The target is a DUF3846 domain-containing protein from Eubacteriales, possibly one domain of a longer chain. The binding site spans a helix, several strands and the loops around them, and the binder is a nanobody of 126 residues.

Target sequence: MRVLIIEPRKCPHVAEIDGSLKSMQEIVGGHIEAICPFADKVAIVCDEESKLKSDTEWNRLIPECNDVIKGTFFICGVDGAEFTDLSPELAEKYRNYFRYPPIRIDENGSIHVID

Starting nanobody: QVQLQESGGGLVMTGGSLRLSCAVSGRTSSVLTVAWFRQAPGKEREFVSGMALIFDYTYSADSVKDRFTISRDKTKNTVYLQMNSLKPEDTAVYYCAATRRFSYLGLGLEEKYDYWGQGTQVTVSS

Predicted structure:
């Protein structure tokens, strides 16, 4: 299954995974949660408890659902009941969308862009 | 952008069965979770049973887990609640709810659901 992996402070990259629950949980580092904040048929898959973990870095803003994702997440396709391959076109779209310089929030709550 | 329509409610005797249906329409490809909630008169709405559509993962409240079964028809975008061995305390308005989110911890949490049906009355007489 083709996915786009987004790690903290790194450019997104395409990967192939076997699509098992275990492989997805290994990527995100915990039990998965999924959200579909975009009009495209894609899902963001992330760790449902990442914000409770002190050793996990802030990663990306998702303005479409007013959320900030902590830790590694990935994007795959979705069609009703199933996660699907991320099409090459959508992989490029979201590589560019999440290529935006990563942010960090300092101890004072100020937002910084990391070049 | 997602619409839910419940059906199948009605009057049934204690020990009887009903099957509720929830037809999901609109932008259904991004609906990840569907659940049933119920509200008895004068009580808070409570979780009954829910289904993560992606893994066919189901979770039901302890009070109904041996009597109620949630299922779906992938081809019809319809989720069912089979209610067996009905009791008077099952009398309530049953609501179908849906969300564009999946989480194991959030499946039974009312506040995680964005789309709600109008409800269907189930009345269990003694």
């Amino acid at each position: 299954m083709r996915v786009l992996i987004i790690e903290p402070r790194k450019c997104p990259h395409v990967a192939e995974i076997d699509g098992s629950l275990k492989s997805m949980q290994e990527i995100v580092g915990g039990h998965i949660e999924a959200i579909c904040p975009f009009a495209d048929k894609v899902a963001i898959v992330c760790d449902e408890e990442s914000k409770l973990k002190s050793d996990t870095e802030w990663n990306r803003l998702i303005p479409e659902c007013n959320d900030v994702i902590k830790g590694t997440f990935f994007i795959c396709g979705v069609d009703g009941a199933e996660f699907t391959d991320l099409s090459p076109e959508l992989a490029e779209k979201y590589r560019n969308y999440f290529r935006y310089p990563p942010i960090r929030i300092d101890e004072n709550g100020s937002i910084h862009v990391i070049d | 952008q997602v619409q839910l329509q419940e059906s199948g409610g009605g009057l049934v005797m204690t020990g009887g069965s009903l099957r509720l249906s929830c037809a999901v329409s609109g932008r259904t490809s991004s609906v990840l979770t569907v659940a049933w909630f119920r509200q008895a008169p004068g009580k808070e709405r409570e979780f009954v049973s829910g289904m993560a559509l992606i893994f066919d993962y189901t979770y039901s409240a302890d009070s109904v887990k041996d009597r109620f079964t949630i299922s779906r028809d992938k081809t019809k975008n319809t989720v069912y609640l089979q209610m067996n061995s009905l009791k008077p305390e099952d009398t309530a308005v049953y609501y179908c709810a849906a969300t564009r989110r999946f989480s194991y911890l959030g499946l039974g949490l009312e506040e995680k659901y964005d789309y709600w049906g109008q409800g269907t009355q189930v009345t269990v007489s003694s």

Residues are numbered sequentially along each chain, not by an antibody scheme, and every substitution is in the nanobody. All structures and changes in binding are computed predictions, unconfirmed by measurement. Each step is compared with the baseline, the best design so far.

In CDR3, Y104 rests against the target's H31 and E48, and its backbone hydrogen-bonds to E48. What does Y104I do? It is expected to hurt badly. The model cannot place this variant reliably, which suggests that a branched aliphatic side chain is a poor stand-in for tyrosine at this polar patch.

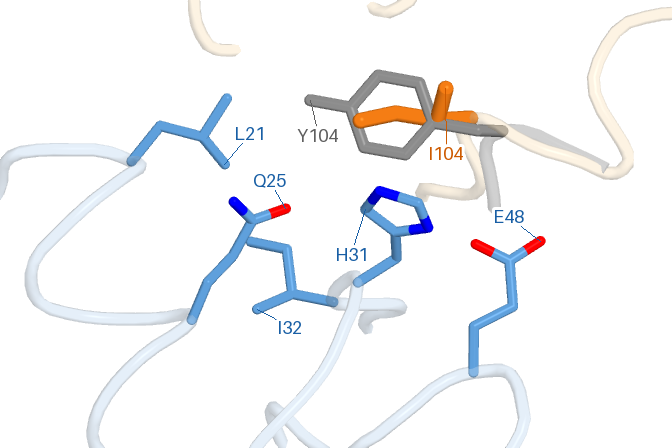
Y104I near the target's Q25, H31 and E48, with the old side chain gray, the new one orange and target residues blue. Dashes in these pictures mark polar contacts in a single prediction; a bond that most other predictions lack is treated as absent in the text.

What about I54M in CDR2, where isoleucine lies against the target's A81 and F83? This design is less likely to bind, by the model. No dependable pose emerges, so contacts cannot explain the loss.

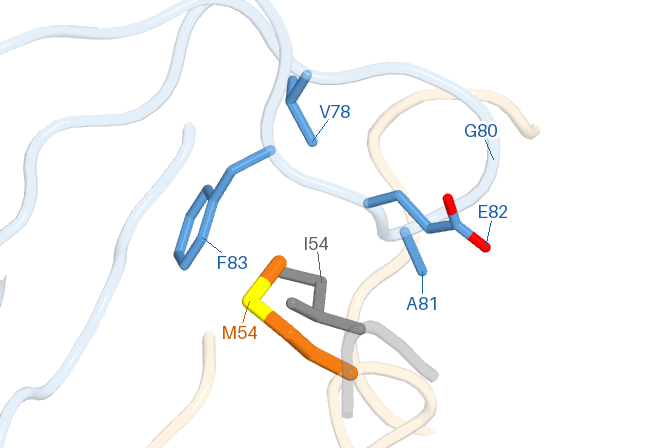
I54M beside target residues A81, E82 and F83.

S103 in CDR3 only grazes the target's I32, E33 and E48. How does S103L fare? It is expected to hurt a great deal, and the complex becomes uncertain. Leucine may be too bulky or too greasy for a spot flanked by glutamates.

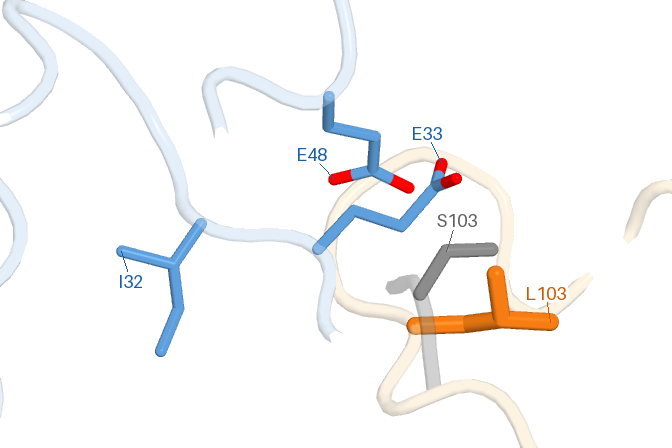
S103L with target residues I32, E33 and E48.

What happens with Y104N, which puts a small amide where the ring meets the target's H31 and E48? Binding is predicted to suffer, though less than with isoleucine. Again there is no trustworthy pose. Polarity alone does not seem to replace tyrosine's broad ring.

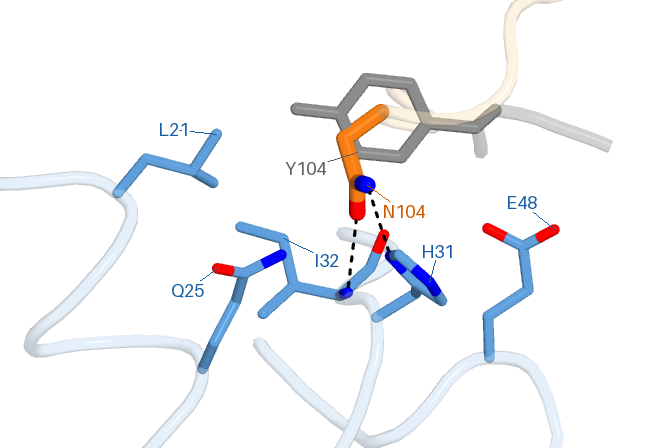
Y104N near target residues Q25, H31 and E48.

How does I54W change things at the contact with the target's A81 and F83? The design is about as likely to bind as the baseline, by the model. Tryptophan reaches the target's L21, I32 and F83 and forms a backbone hydrogen bond with A81. However, the binder's F55 loses I32 and F83, and its F102 loses I32, so the gains and losses probably cancel.

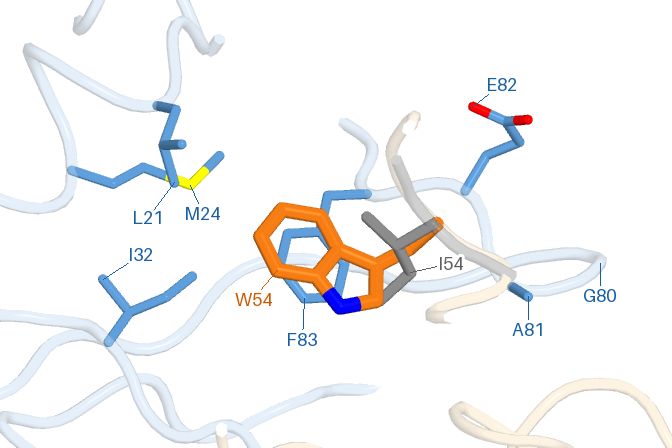
I54W among target residues L21, I32, A81 and F83.

S30 in CDR1 touches the target's C36, while I54 sits on A81 and F83. What follows from S30G and I54N together? The pair is expected to help greatly and becomes the baseline. G30 makes a backbone-to-backbone hydrogen bond with the target's G80, and N54 bonds to the backbone of A81 while lying along A81, E82 and F83.

Elsewhere, the binder's S29 gains a hydrogen bond to the target's G80 and its Y104 gains one to Q25, while R27 loses its bond to A39 and F55 leaves F83. Glycine's flexibility and asparagine's amide may both suit the exposed backbone around G80, but neither can be credited alone.

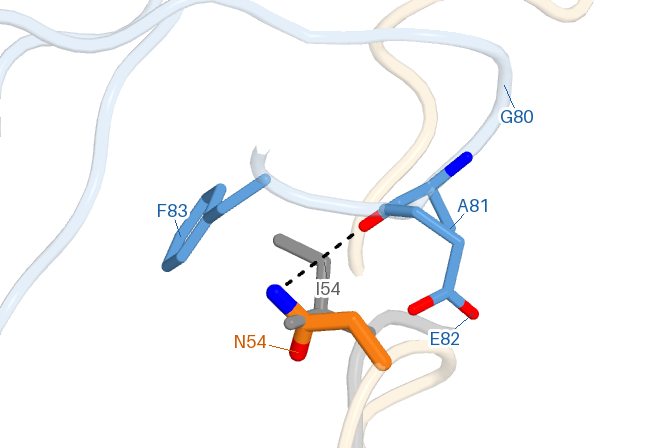
I54N beside target residues G80, A81, E82 and F83.

In CDR3, R100 shares a backbone hydrogen bond with the target's C36, and S103 now touches E33. What is the effect of R100Y with S103I? The result is far less likely to bind, by the model. Y100 loses that bond and merely brushes the target's A34 and I35, while I103 hardly reaches E48. The binder's L32 also leaves A34 and C36. CDR3 may sit less well along the target strand, with either substitution responsible.

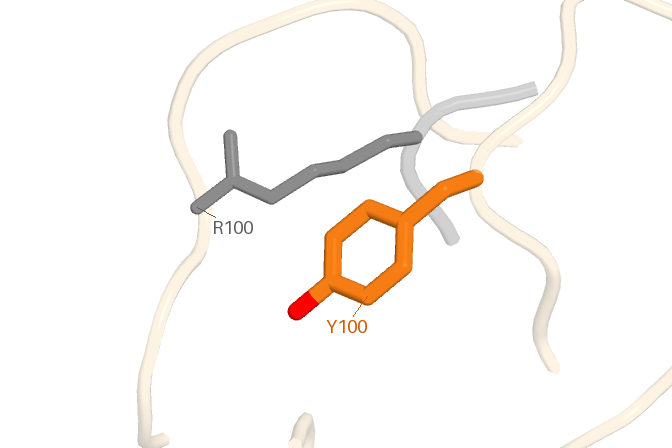
R100Y, with no target residue near enough to be drawn.

F102 in CDR3 pairs its backbone with the target's A34. What does the larger ring of F102W bring? It is expected to help, and the baseline takes it on. W102 keeps the backbone bond and presses against the target's I32, A34 and F83. The binder's F55 trades I32 for S20, M24 and F83. The indole probably fills this hydrophobic patch more completely.

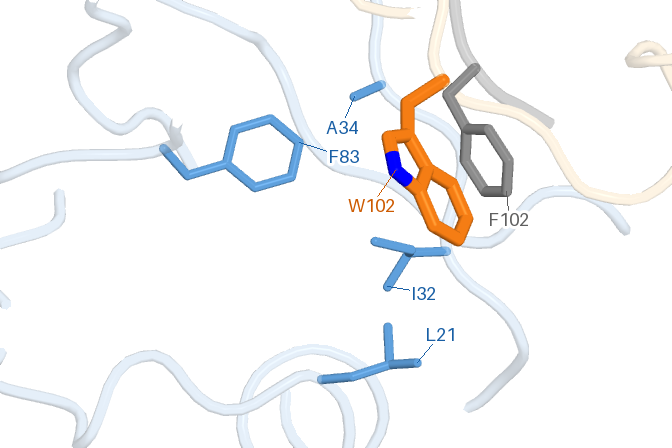
F102W with target residues L21, I32, A34 and F83.

F55 in CDR2 now nestles among the target's S20, L21, M24 and F83, and R100 lightly touches A34, I35 and C36. How do F55W and R100F fare together? They are expected to hurt severely. W55 exchanges the target's S20 for I32, and F100 leans on C36. The binder's W102 loses A34, and S29 loses its bond to G80. Neighboring tryptophans may crowd each other, although removing the arginine could equally be the cause.

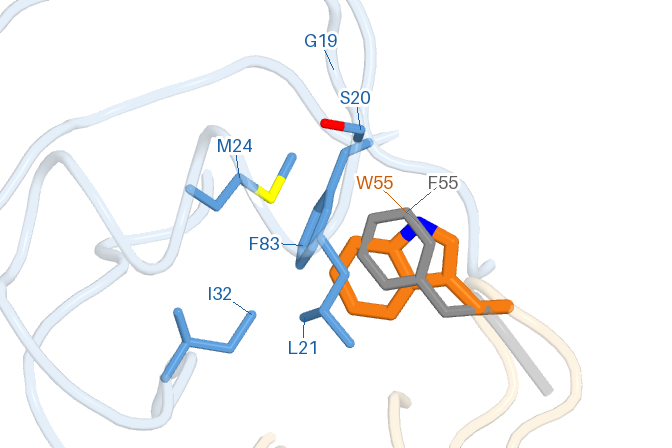
F55W among target residues S20, L21, M24, I32 and F83.

N54 lies against the target's E82 and F83. What comes of lengthening it with N54Q? The design is more likely to bind, by the model, and is the new baseline. Q54 touches the same residues, and a salt bridge from the binder's R72 to E82 disappears, so the contacts do not explain the gain.

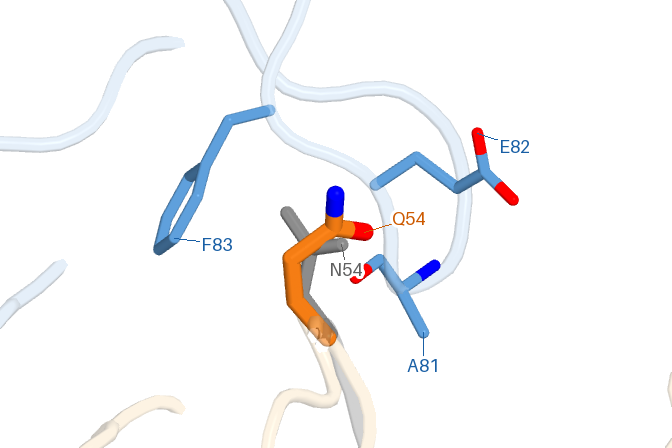
N54Q beside target residues A81, E82 and F83.

In CDR1, S29 touches the target's K41 and hydrogen-bonds to the backbone of G80. What does S29T do? It is expected to neither help nor hurt, and serine stays. Threonine keeps K41 and adds V78 but loses the bond to G80, perhaps an even trade.

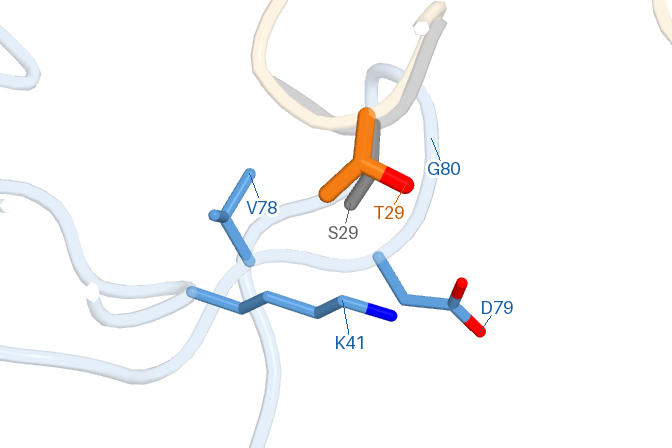
S29T with target residues K41, V78, D79 and G80.

What if S29L, at that same contact with K41 and G80, comes with L105T in CDR3, where leucine lies on the target's E48 and E49 and bonds to E48 through its backbone? A large loss of binding is predicted. L29 touches the target's K41 and D79 without bonding to G80, and T105 retains only a contact with E48. Both positions give up hydrogen bonds, and either could account for the decline.

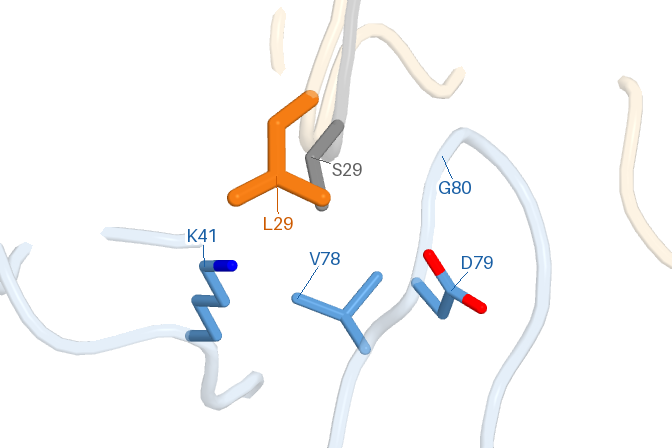
S29L with target residues K41, V78, D79 and G80.

Q54 rests on the target's E82 and F83, whereas E110 in CDR3 has no lasting target contact. How does Q54I combined with E110P turn out? By the model, it is much less likely to bind. I54 covers the target's A81, E82 and F83, and P110 stays clear of the target, but the binder's W102 loses F83 and S29 loses K41. The missing amide may matter, or proline may reshape CDR3 from a distance.

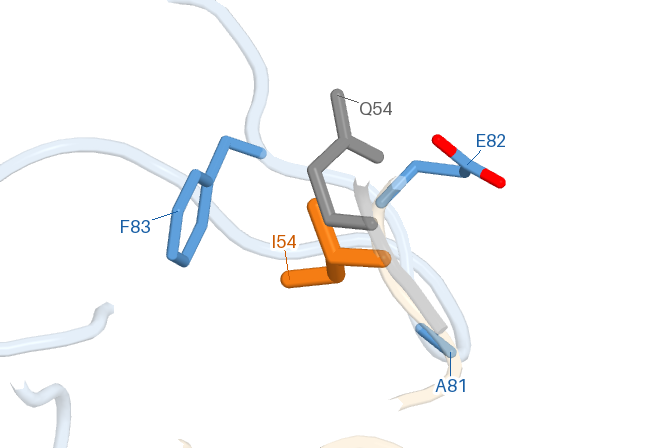
Q54I beside target residues A81, E82 and F83.

S29 still touches the target's K41 and bonds to G80, so what does S29V do alone? It is expected to hurt sharply. Valine keeps only K41, and the binder's R100 loses its backbone bond with C36. Threonine has nearly the same shape and is tolerated without the G80 bond, so a hydroxyl seems to suit this polar spot for reasons beyond that bond.

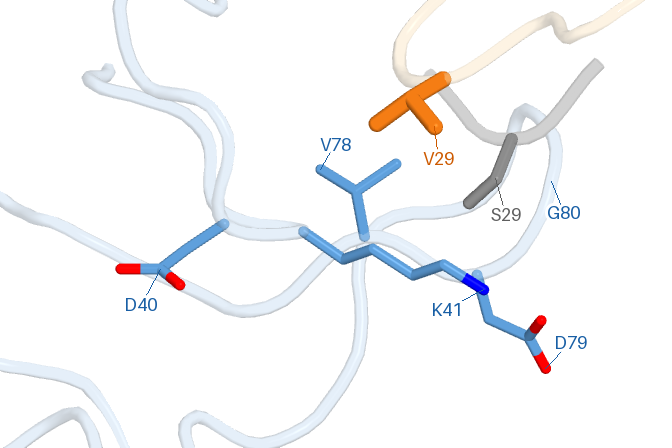
S29V near target residues D40, K41, D79 and G80.

W102 covers the target's I32, A34 and F83 and pairs with the backbone of A34. What happens on reverting it with W102F? The design becomes far less likely to bind, by the model. Phenylalanine keeps the backbone bond and the I32 contact but no longer packs against A34 or F83. This supports the inference that the indole's extra surface matters.

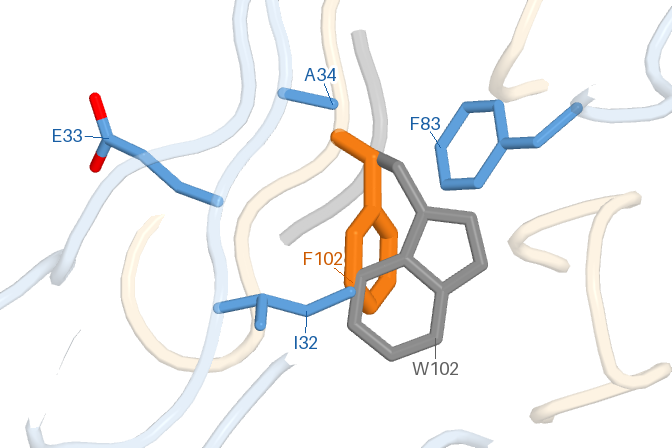
W102F with target residues I32, A34 and F83.

What does F55Q do where the ring sits among the target's S20, L21, M24 and F83? It is expected to hurt considerably, and the model finds no convincing arrangement for the complex. A polar amide is probably a poor match for this largely hydrophobic surface.

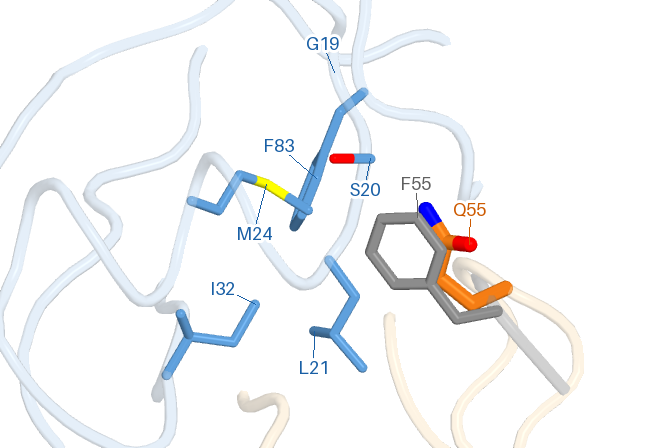
F55Q among target residues S20, L21, M24 and F83.

G30 pairs with the backbone of the target's G80, while Y104 touches H31 and hydrogen-bonds to Q25 and E48. What is the outcome of G30Q with Y104A? The pair is expected to hurt. Q30 keeps the G80 bond, touches the target's C36 and V78, and bonds to the backbones of D40 and V42, but A104 only skims I32 and E48. The binder's S29 and R100 also lose their hydrogen bonds. Losing tyrosine is a plausible cause, given the earlier steps at 104, though Q30's own effect is unknown.

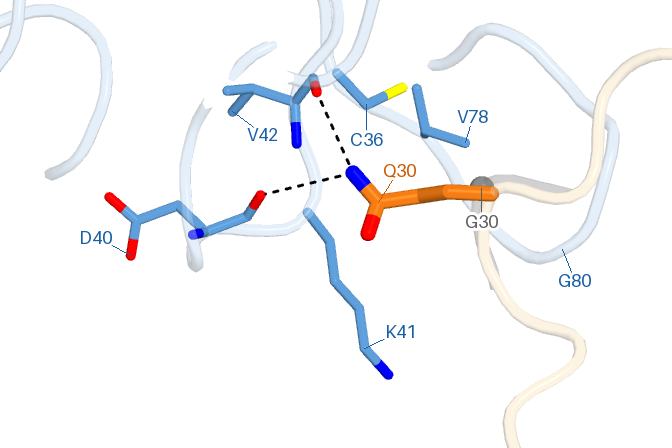
G30Q with target residues C36, D40, V42, V78 and G80.

The best design carries S30G, I54Q and F102W. By the model, it is far more likely to bind than the starting nanobody, and its interface is predicted with confidence.

Final nanobody: QVQLQESGGGLVMTGGSLRLSCAVSGRTSGVLTVAWFRQAPGKEREFVSGMALQFDYTYSADSVKDRFTISRDKTKNTVYLQMNSLKPEDTAVYYCAATRRWSYLGLGLEEKYDYWGQGTQVTVSS

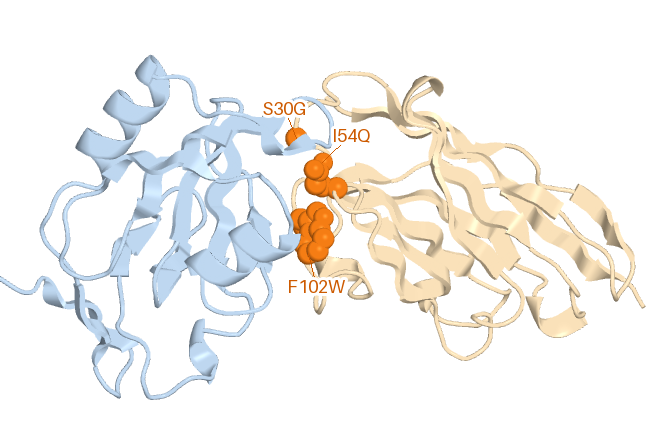
The final complex, with the target pale blue, the binder pale orange and the side chains that differ from the start as orange spheres.

The predictions favor a binder with an aromatic center and polar edges. Tryptophan at 102 and phenylalanine at 55 cover the hydrophobic surface formed by the target's L21, M24, I32, A34 and F83. Tyrosine at 104 serves the target's Q25, H31 and E48, and glutamine is the preferred residue at 54, beside E82 and F83. Near the target's G80, the model favors serine or threonine at 29, along with glycine at 30, whose separate contribution is untested. Backbone hydrogen bonds from binder positions 100, 102, 104 and 105 fasten CDR3 to the target's C36, A34 and E48.

The predictions argue against a smaller ring at 102, glutamine at 55, methionine at 54, aliphatic replacements at 29 or 103, and giving up tyrosine at 104. Aromatics at 100, tryptophan at 55, threonine at 105 and proline at 110 appear only in unfavorable pairs, so the case against each is weaker.